# Shaping an Antibody Interface with ThiS

The starting design was an antibody Fv modelled across the strands and adjoining loops of ThiS, a thiamine biosynthesis protein from Burkholderiales. All structures and binding outcomes described here were computed, not measured.

Target sequence: MSTHIQIFLDDQALSLPAPLSLADLLQAHQRAPESVATALNGMFVAREARAQTQLAHGDAVLLFKAIVGG

Starting design: VH: EVQLVESGGGLVQPGGSLRLSCAASGFTLSNYDMHWVRQAPGKGLEWVASIYPPGDVTYYADSVKGRFTISADTSKNTAYLQMNSLRAEDTAVYYCARQEFREGSGFWLAYWGQGTLVTVSS VL: DIQMTQSPSSLSASVGDRVTITCRASQSIYRYLAWYQQKPGKAPKLLIYSADKLQSGVPSRFSGSRSGTDFTLTISSLQPEDFATYYCQQHRGKSGTFGEGTKVEIK

Backbone model:
């Protein structure tokens, strides 16, 4: 029996089973890791840190297009 | 019928402590975020603290961090706000409220108690 | 932190008038805004949730709308019982932030 947390992903309010990492969230929503930049509660989370970043109830995740200069 | 009844307010000196209670009826507290929201005399509403009983997840306004502790006793269907190191600026009516959630719609506070007055004065 | 700027701080209107109250968020909060009515000596009462959804039991003269980070509460035909202070609250995330409130006085 899993505990659910309620979180925001951009314009979506979601109830999802926990534990849930940021990497898990992106995979469940079919987002390639390289296609987005992520912020959690207003703080940037590097792609390499996503798997160790556990989401908590009430968290707000923002996705941005990953734009490489040049 | 959903009801929330706050209690425990009163007059207290600066530096003192009080514990507020929010007795819930008509629903099981363990399934809902509970909030404390305060209103200083003649002023607007200020969010204070919240608890999500699954996992005891708590959040606090910066103005009260380290001094206030929100908790819930699901066996008594009651939420609490322990207030320590009280200051004059903590004087307010304290409301408890139940958070609603719906996927796609988000969070909001549909049910509120009547409030309990806390006065911090020498 | 997300700041909510509510305007006006007060207004006077006659019964039957259309009244609008605005809240602006300092950053995008999508649809995650609620409106509350508070009468003197009483707890706040939810009117609108999720920007534009009418709470059960609230008269249909109340409505909410959103344009980007601007949110509007509209009372289409002001009634004597609508004398109150109105607050918006954003709730995208762990905590919610209230606007400063708008006091509506009926002439």
């Amino acid at each position: 029996m899993s505990t659910h947390i309620q979180i925001f992903l951009d314009d979506q309010a979601l109830s999802l089973p926990a534990p849930l990492s940021l990497a898990d969230l992106l995979q469940a929503h079919q987002r390639a890791p390289e296609s987005v930049a992520t912020a959690l509660n207003g703080m940037f989370v590097a792609r390499e840190a996503r798997a160790q970043t556990q989401l908590a109830h009430g968290d707000a995740v923002l996705l941005f297009k990953a734009i490489v200069g040049g | 019928e959903v009801q929330l009844v706050e209690s425990g307010g009163g007059l207290v000196q600066p530096g003192g402590s009080l514990r507020l209670s929010c007795a819930a009826s008509g629903f099981t507290l363990s399934n809902y975020d509970m909030h404390w929201v305060r209103q200083a005399p003649g002023k607007g509403l200020e969010w204070v603290a919240s608890i999500y009983p699954p996992g005891d997840v708590t959040y606090y306004a910066d103005s009260v961090k380290g001094r206030f502790t929100i908790s819930a006793d699901t066996s008594k269907n009651t939420a609490y706000l322990q207030m320590n190191s009280l200051r004059a600026e903590d004087t307010a009516v304290y409301y408890c409220a139940r958070q609603e959630f719906r996927e796609g719609s988000g969070f909001w506070l549909a049910y509120w108690g009547q409030g309990t007055l806390v006065t911090v004065s020498s | 932190d997300i700041q909510m700027t509510q305007s006006p701080s007060s207004l006077s209107a006659s019964v039957g008038d259309r009244v609008t109250i605005t809240c602006r968020a300092s950053q995008s909060i999508y649809r995650y805004l609620a409106w509350y009515q508070q009468k003197p000596g009483k707890a706040p009462k939810l009117l609108i949730y999720s920007a534009d959804k009418l709470q059960s039991g609230v008269p249909s003269r109340f409505s909410g709308s959103r344009s980007g980070t601007d949110f509007t509460l509209t009372i289409s035909s002001l009634q004597p019982e609508d004398f109150a202070t109105y607050y918006c609250q954003q709730h995208r995330g762990k905590s919610g932030t209230f606007g400063e409130g708008t006091k509506v006085e009926i002439k």

Residues are numbered sequentially along each chain, without an antibody numbering scheme. Binder residues are marked heavy or light, and unmarked residues belong to the target.

Heavy CDR-H3 lay across Q6, F8 and the strand from A13 to S15. Heavy D33, Y52 and Y59 surrounded H57, and heavy Y52 also hydrogen-bonded to the H4 backbone. Light CDR-L1 faced the acidic turn at D10 and D11, while CDR-L3 reached F8, L62 and the loop bearing G58 and D59. Each round altered the working design, the best found up to that point.

## The F8 patch and its surroundings

Round 1 combined heavy G55→Q + light Y30→R + light R31→K + light R92→F. Heavy G55 and light R31 had no steady contacts, and light Y30 rested against D10, D11 and L62. Light R92 touched F8 and L62 and hydrogen-bonded to the V61 backbone.

The variant came out ahead in the prediction and became the working design. Light R30 added a salt bridge to D11, light F92 covered F8, A60 and L62, heavy Q55 reached T3, and light K31 grazed D11. A cation beside acids and a ring on a nonpolar patch both made chemical sense, but this round could not apportion the credit.

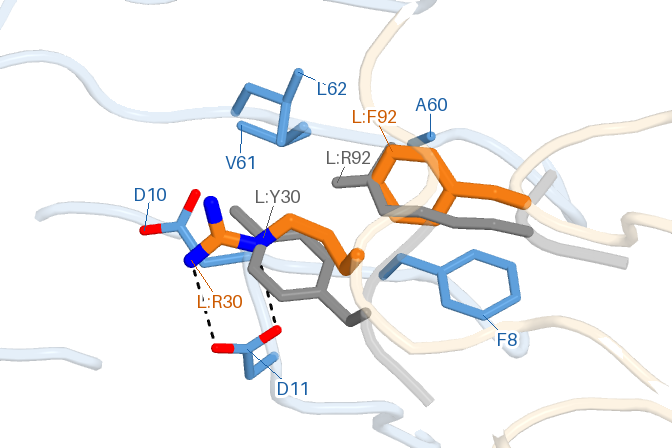
Light R92→F and light Y30→R near F8, D10, D11 and L62, with old side chains gray, new ones orange and target residues blue. The close-ups each come from a single predicted structure, whose polar contacts are dashed; a bond that most other predictions lack is treated as absent in the text.

Round 2 tried heavy P54→K + heavy R102→S + heavy G104→Y + light G93→D. Heavy G104 shared a backbone hydrogen bond with A13. The others made only glancing contact: heavy P54 with T3, heavy R102 with A13, and light G93 with F8, G58 and A60.

This set fell far behind in the prediction, and no reliable binding arrangement emerged. Either glycine replacement might have crowded the interface, though no single cause could be identified.

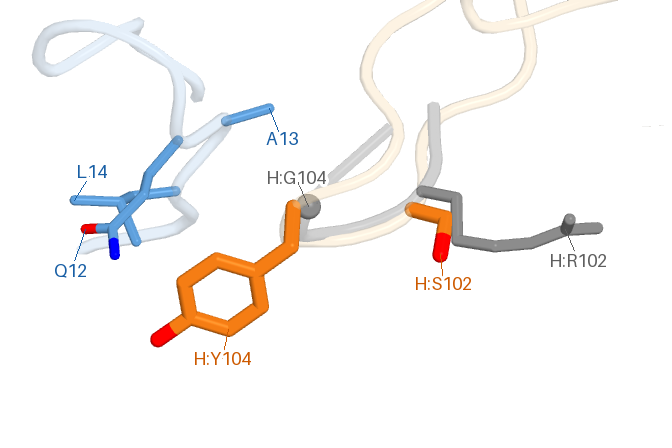
Heavy G104→Y and heavy R102→S beside Q12, A13 and L14.

Round 3 made light F92→R alone, restoring the original residue where the ring had covered F8, A60 and L62.

The prediction put it far behind. Arginine kept F8 and hydrogen-bonded to the D10 backbone but left A60 and L62. Light R30 also lost L62, and light K94 lost its packing with G58. The patch apparently preferred a hydrophobic ring, which suggested that light F92 had contributed to the earlier gain.

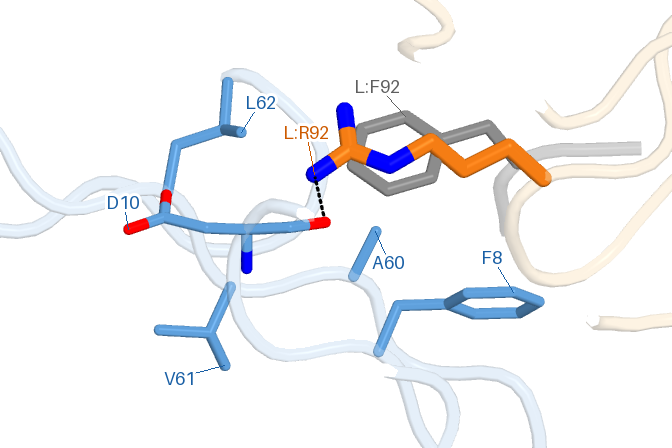
Light F92→R among F8, D10, A60 and L62.

## CDR-H3 along the target strands

In round 4, heavy G104→V replaced the glycine whose backbone bonded to A13.

It came out far behind in the prediction. Valine merely brushed D11 and A13, and the backbone bond disappeared. Heavy E103 lost S15, and light K94 lost its backbone bond to G58. Glycine probably permitted a close approach or loop shape that a branched side chain could not.

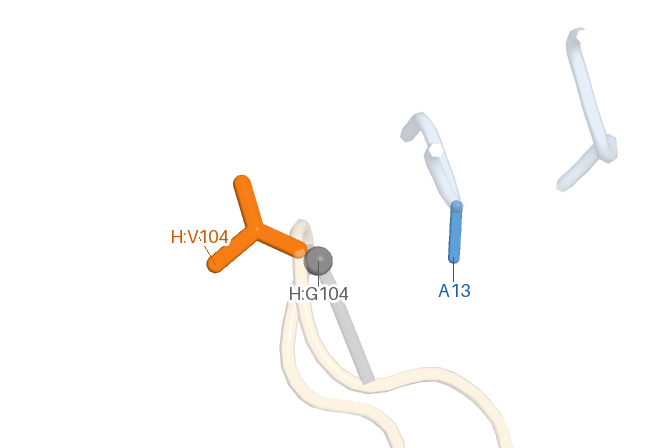
Heavy G104→V next to A13.

Round 5 shortened the neighboring acid with heavy E103→D. The glutamate had lain against S15 and hydrogen-bonded to its backbone.

The variant landed far behind in the prediction, with no dependable placement on the target. Since the charge was unchanged, the likely problem was reach: aspartate is one methylene shorter.

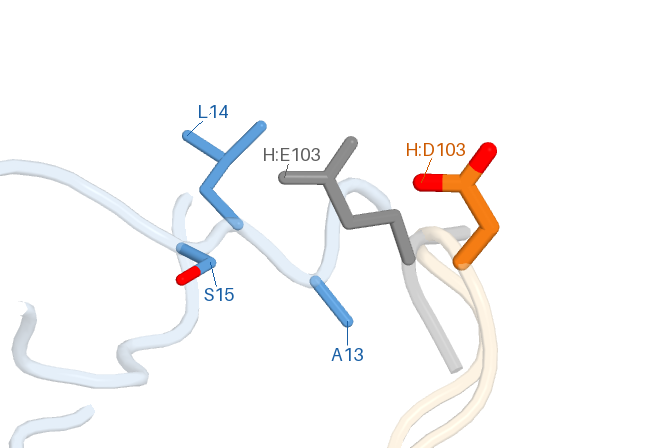
Heavy E103→D near A13, L14 and S15, with the variant overlaid on the earlier design's pose.

Round 6 added a hydroxyl through heavy F107→Y, on a ring that rested against Q6 and F8.

This replacement came out far behind in the prediction. Tyrosine kept both neighbors and bonded to the Q6 backbone, while heavy Q55 gained a bond to the H4 backbone and light K94 lost packing with G58. The contacts did not readily explain so large a drop, though burying a polar group may have been costly.

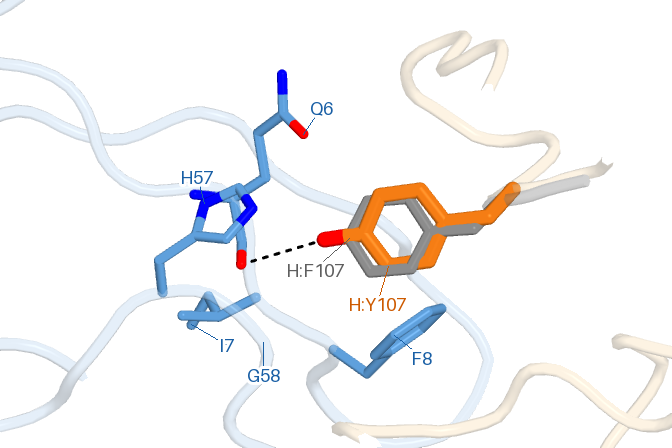
Heavy F107→Y beside Q6, F8 and G58.

## Around H57, G58 and D59

Round 7 tested light K94→R. The lysine had formed a salt bridge with D59 and met G58 through both packing and a backbone hydrogen bond.

Arginine came out ahead in the prediction and was carried forward. It retained the salt bridge and backbone bond, while packing against G58 passed to heavy F107. Its broad guanidinium group may have engaged D59 more favorably.

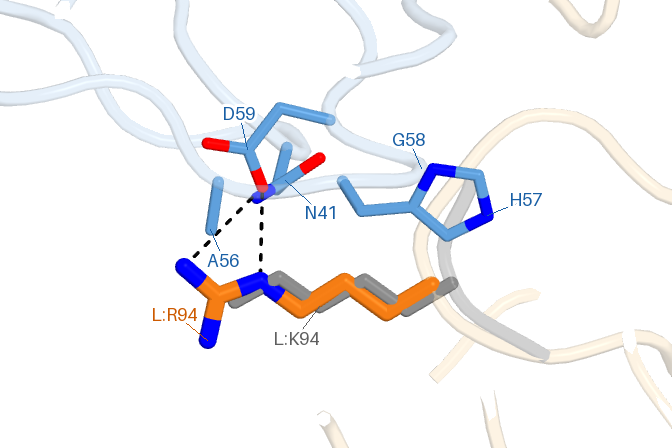
Light K94→R near N41, G58 and D59.

Round 8 brought together heavy P53→Y + heavy Y59→R + heavy F107→M + light Y32→F. Heavy P53 had no steady contact, heavy Y59 bonded to the H57 backbone, and heavy F107 touched Q6, F8 and G58. Light Y32 lay against F8 and bonded to the D11 backbone.

The prediction placed this variant about level, so the working design stayed. Heavy R59 preserved the H57 bond, heavy M107 kept Q6 and F8, and light F32 touched F8, D11 and Q12 without the hydrogen bond. Heavy Y53 found no partner. Heavy Q55 gained S2 and I5, while heavy Y52 lost H4. These positions seemed to tolerate replacements that kept their main roles, although gains and losses could have cancelled.

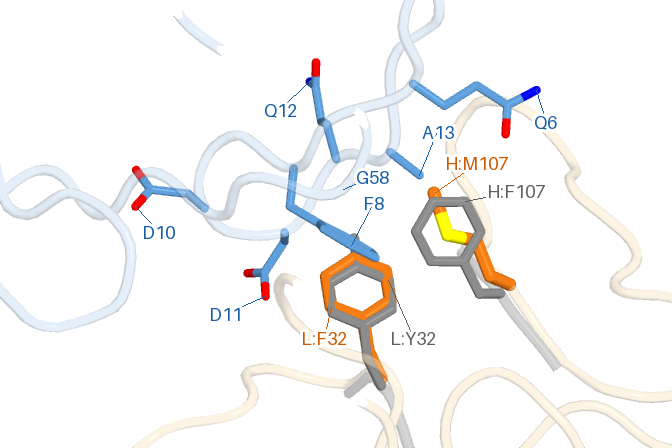
Light Y32→F and heavy F107→M around Q6, F8, D11 and Q12.

Round 9 used light R94→N, exchanging the residue that paired with D59 and bonded to the G58 backbone.

It came out behind in the prediction. Asparagine kept the backbone bond and nestled against G58, but the salt bridge was gone. Together with the lysine comparison, this pointed to a preference for a long, positive side chain.

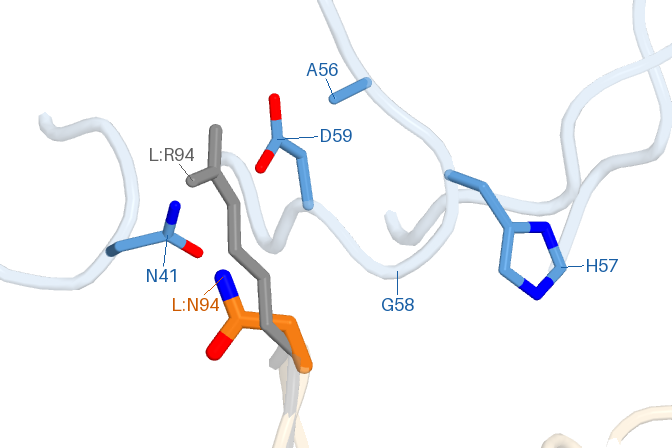
Light R94→N facing G58 and D59.

## The A13 strand and the acidic turn

Round 10 introduced heavy F101→T where the ring spanned Q6, A13, L14 and S15.

Threonine finished far behind in the prediction and only skimmed Q6. Heavy V57 gained contact with H57, but heavy F107 lost G58 and light R30 lost its D11 salt bridge. A small side chain presumably could not cover both strands.

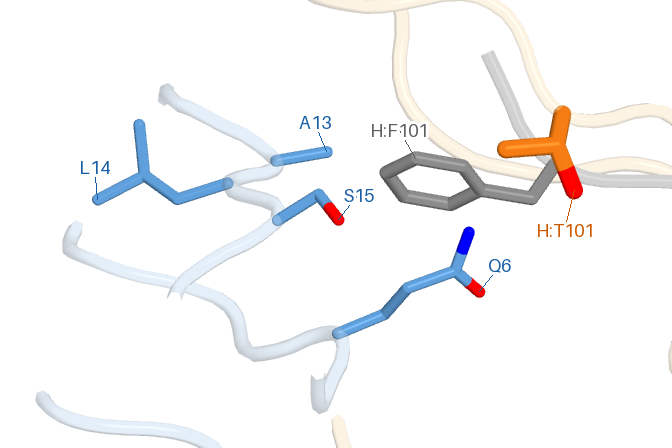
Heavy F101→T over Q6, A13, L14 and S15.

Round 11 combined heavy D33→E + heavy P54→I + heavy F101→W + heavy F107→H. Heavy D33 had touched and hydrogen-bonded to H57, while heavy P54 lacked a steady partner. Heavy F101 spanned Q6 and A13 through S15, and heavy F107 met Q6, F8 and G58.

The prediction left this combination far behind. Heavy E33 kept only the hydrogen bond, heavy I54 made no steady contact, heavy W101 traded S15 for F8, and heavy H107 retained only F8. New bonds from light K31 and Y32 to the acidic turn's backbone did not compensate. Poorer packing was a plausible cause, but no replacement could be singled out.

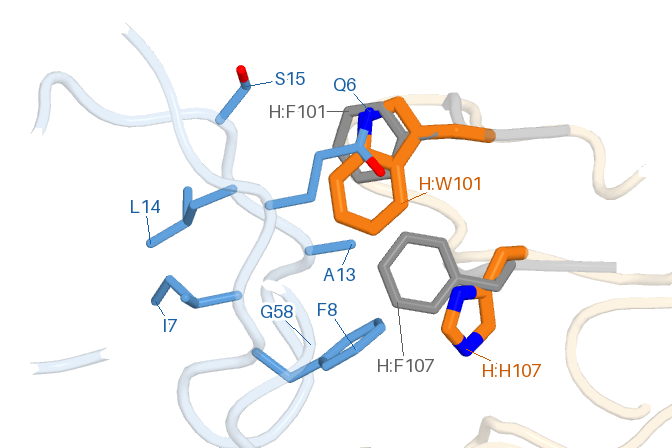
Heavy F101→W and heavy F107→H near Q6, F8, A13 and L14.

Round 12 made heavy P54→A + heavy R102→K + light R30→K + light G93→P. Light R30 touched L62 and, in this model, formed salt bridges with D10 and D11. Heavy P54 had no steady contact, heavy R102 grazed A13, and light G93 skirted F8, N41, G58 and A60.

These came out far behind in the prediction. Light K30 still touched D10 and L62 but formed no salt bridge, light P93 only brushed A60, and heavy F107 lost G58. Heavy A54 and K102 behaved much like their predecessors. Lost charge pairing or a stiffened CDR-L3 could have been responsible.

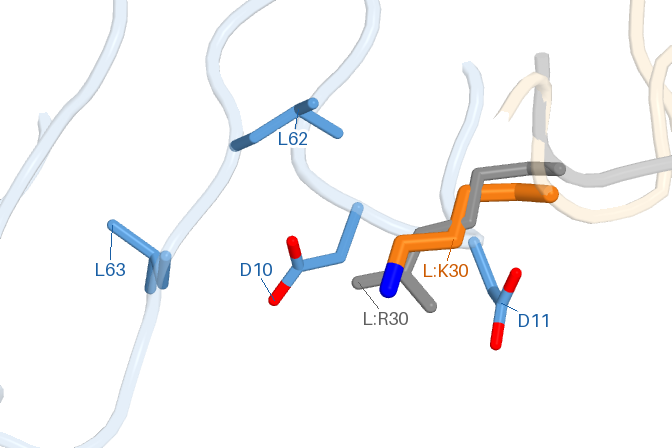
Light R30→K beside D10, D11 and L62.

## CDR-L1, CDR-L3 and their heavy-chain neighbors

Round 13 tried heavy P54→I + heavy G104→Y + light Y32→R + light H91→S. Heavy P54 again had no steady partner, and heavy G104 bonded to A13. Light Y32 met F8 and the D11 backbone, while light H91 grazed F8.

The variant dropped far behind in the prediction and could not be placed with confidence. This agreed with the earlier cost of enlarging heavy G104, although losing a ring beside F8 might also have mattered.

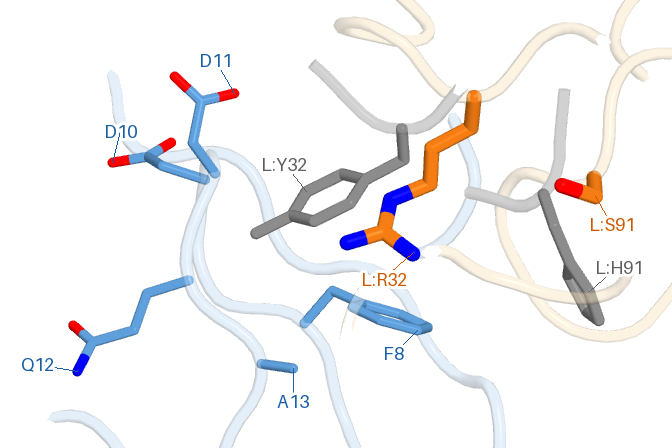
Light Y32→R and light H91→S near F8, D11 and A13.

Round 14 changed light G96→S, at a CDR-L3 position with no steady target contact.

Serine came out ahead in the prediction and joined the working design. It made no steady contact either, so the interface offered no direct explanation. It may have steadied the loop carrying light F92 and R94.

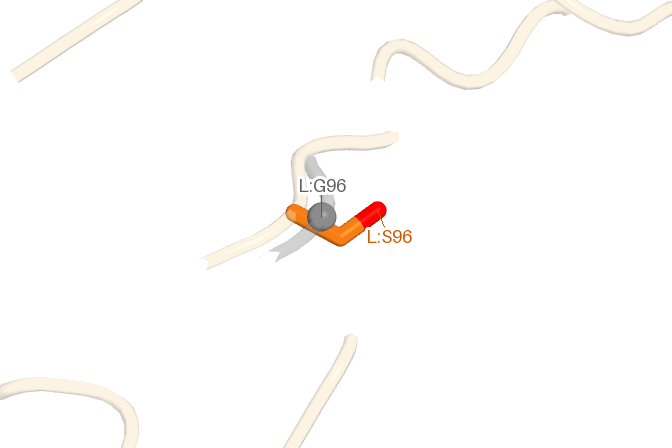
Light G96→S, with no target residue close enough to be drawn.

Round 15 combined heavy F101→S + heavy E103→D + light R30→N + light Y32→F. Heavy F101 covered Q6 and A13 through S15, and heavy E103 touched L14 and bonded to the S15 backbone. Light R30 met D10 and L62 and paired with D11, while light Y32 lay against F8 and bonded to the D11 backbone.

The result was far behind in the prediction. Heavy S101 scarcely reached Q6, and heavy D103 had no steady contact. Light N30 bonded to the D10 backbone but lacked the salt bridge, while light F32 touched F8, D11 and Q12. The heavy-chain losses echoed rounds 5 and 10 and probably contributed.

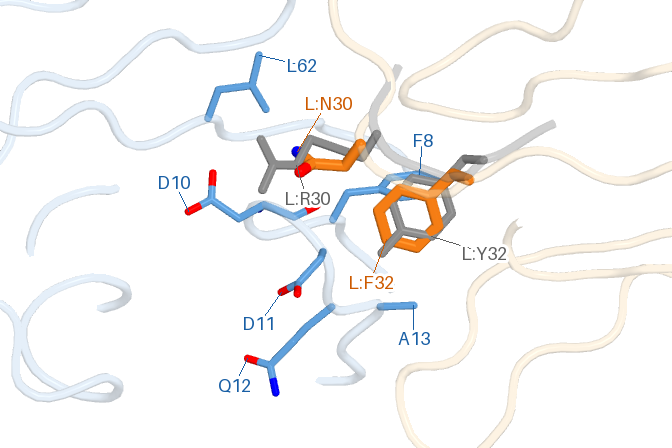
Light Y32→F and light R30→N around F8, D10, D11 and L62.

Round 16 tested heavy Y59→E + light R30→D + light F92→L + light G93→E. Heavy Y59 bonded to the H57 backbone, and light R30 paired with D11 beside D10 and L62. Light F92 covered F8, A60 and L62, and light G93 skirted F8, N41, G58 and A60.

This variant came out far behind in the prediction, without a credible bound arrangement. The added acids may have been repelled by D10, D11 and D59, and the effect of leucine could not be separated from theirs.

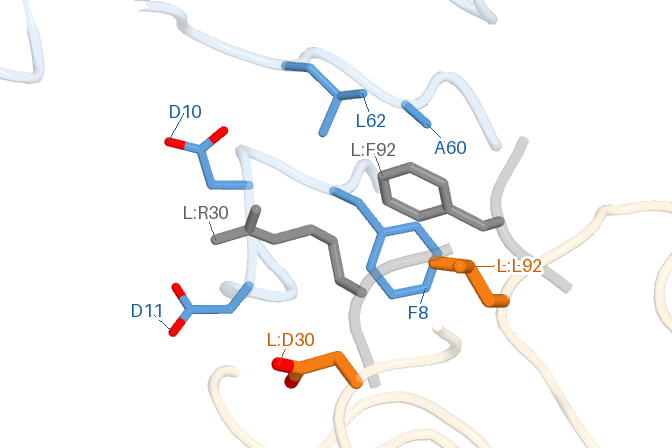
Light F92→L and light R30→D near F8, D10, D11 and L62.

## What the ThiS surface favored

The best design came from round 14 and carried heavy G55→Q + light Y30→R + light R31→K + light R92→F + light K94→R + light G96→S. It stood far ahead of the start in the prediction, with a confidently modelled interface.

Final design: VH: EVQLVESGGGLVQPGGSLRLSCAASGFTLSNYDMHWVRQAPGKGLEWVASIYPPQDVTYYADSVKGRFTISADTSKNTAYLQMNSLRAEDTAVYYCARQEFREGSGFWLAYWGQGTLVTVSS VL: DIQMTQSPSSLSASVGDRVTITCRASQSIRKYLAWYQQKPGKAPKLLIYSADKLQSGVPSRFSGSRSGTDFTLTISSLQPEDFATYYCQQHFGRSSTFGEGTKVEIK

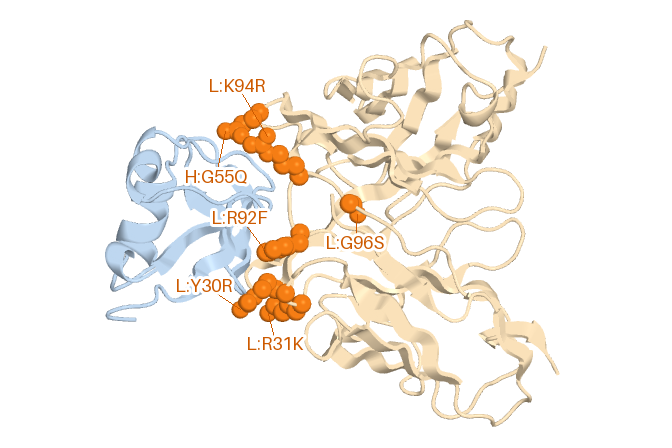
The whole final complex, with the target pale blue, the binder pale orange and side chains that differ from the start as orange spheres.

The predictions favored nonpolar cover for the target's strands: phenylalanine at light 92 over F8, A60 and L62, at heavy 101 across Q6 and A13 through S15, and at heavy 107 beside Q6 and F8. Methionine at heavy 107 was tolerated in one combination. Along the A13 strand, they favored glycine at heavy 104 and the reach of glutamate at heavy 103.

At the acidic edges, they favored arginine at light 94 for D59 and, on evidence from combined replacements only, at light 30 for D10 and D11. Light S96 helped without a steady target contact. Heavy D33, Y52 and Y59 around H57, and light Y32 beside F8, remained in the interface but were never tested singly.

The predictions argued against shrinking heavy F101 or E103, enlarging heavy G104, and adding polarity at light 92 or heavy 107. More tentatively, they disfavored acids facing the target's aspartates. Extra hydrogen bonds did not by themselves signal stronger predicted binding.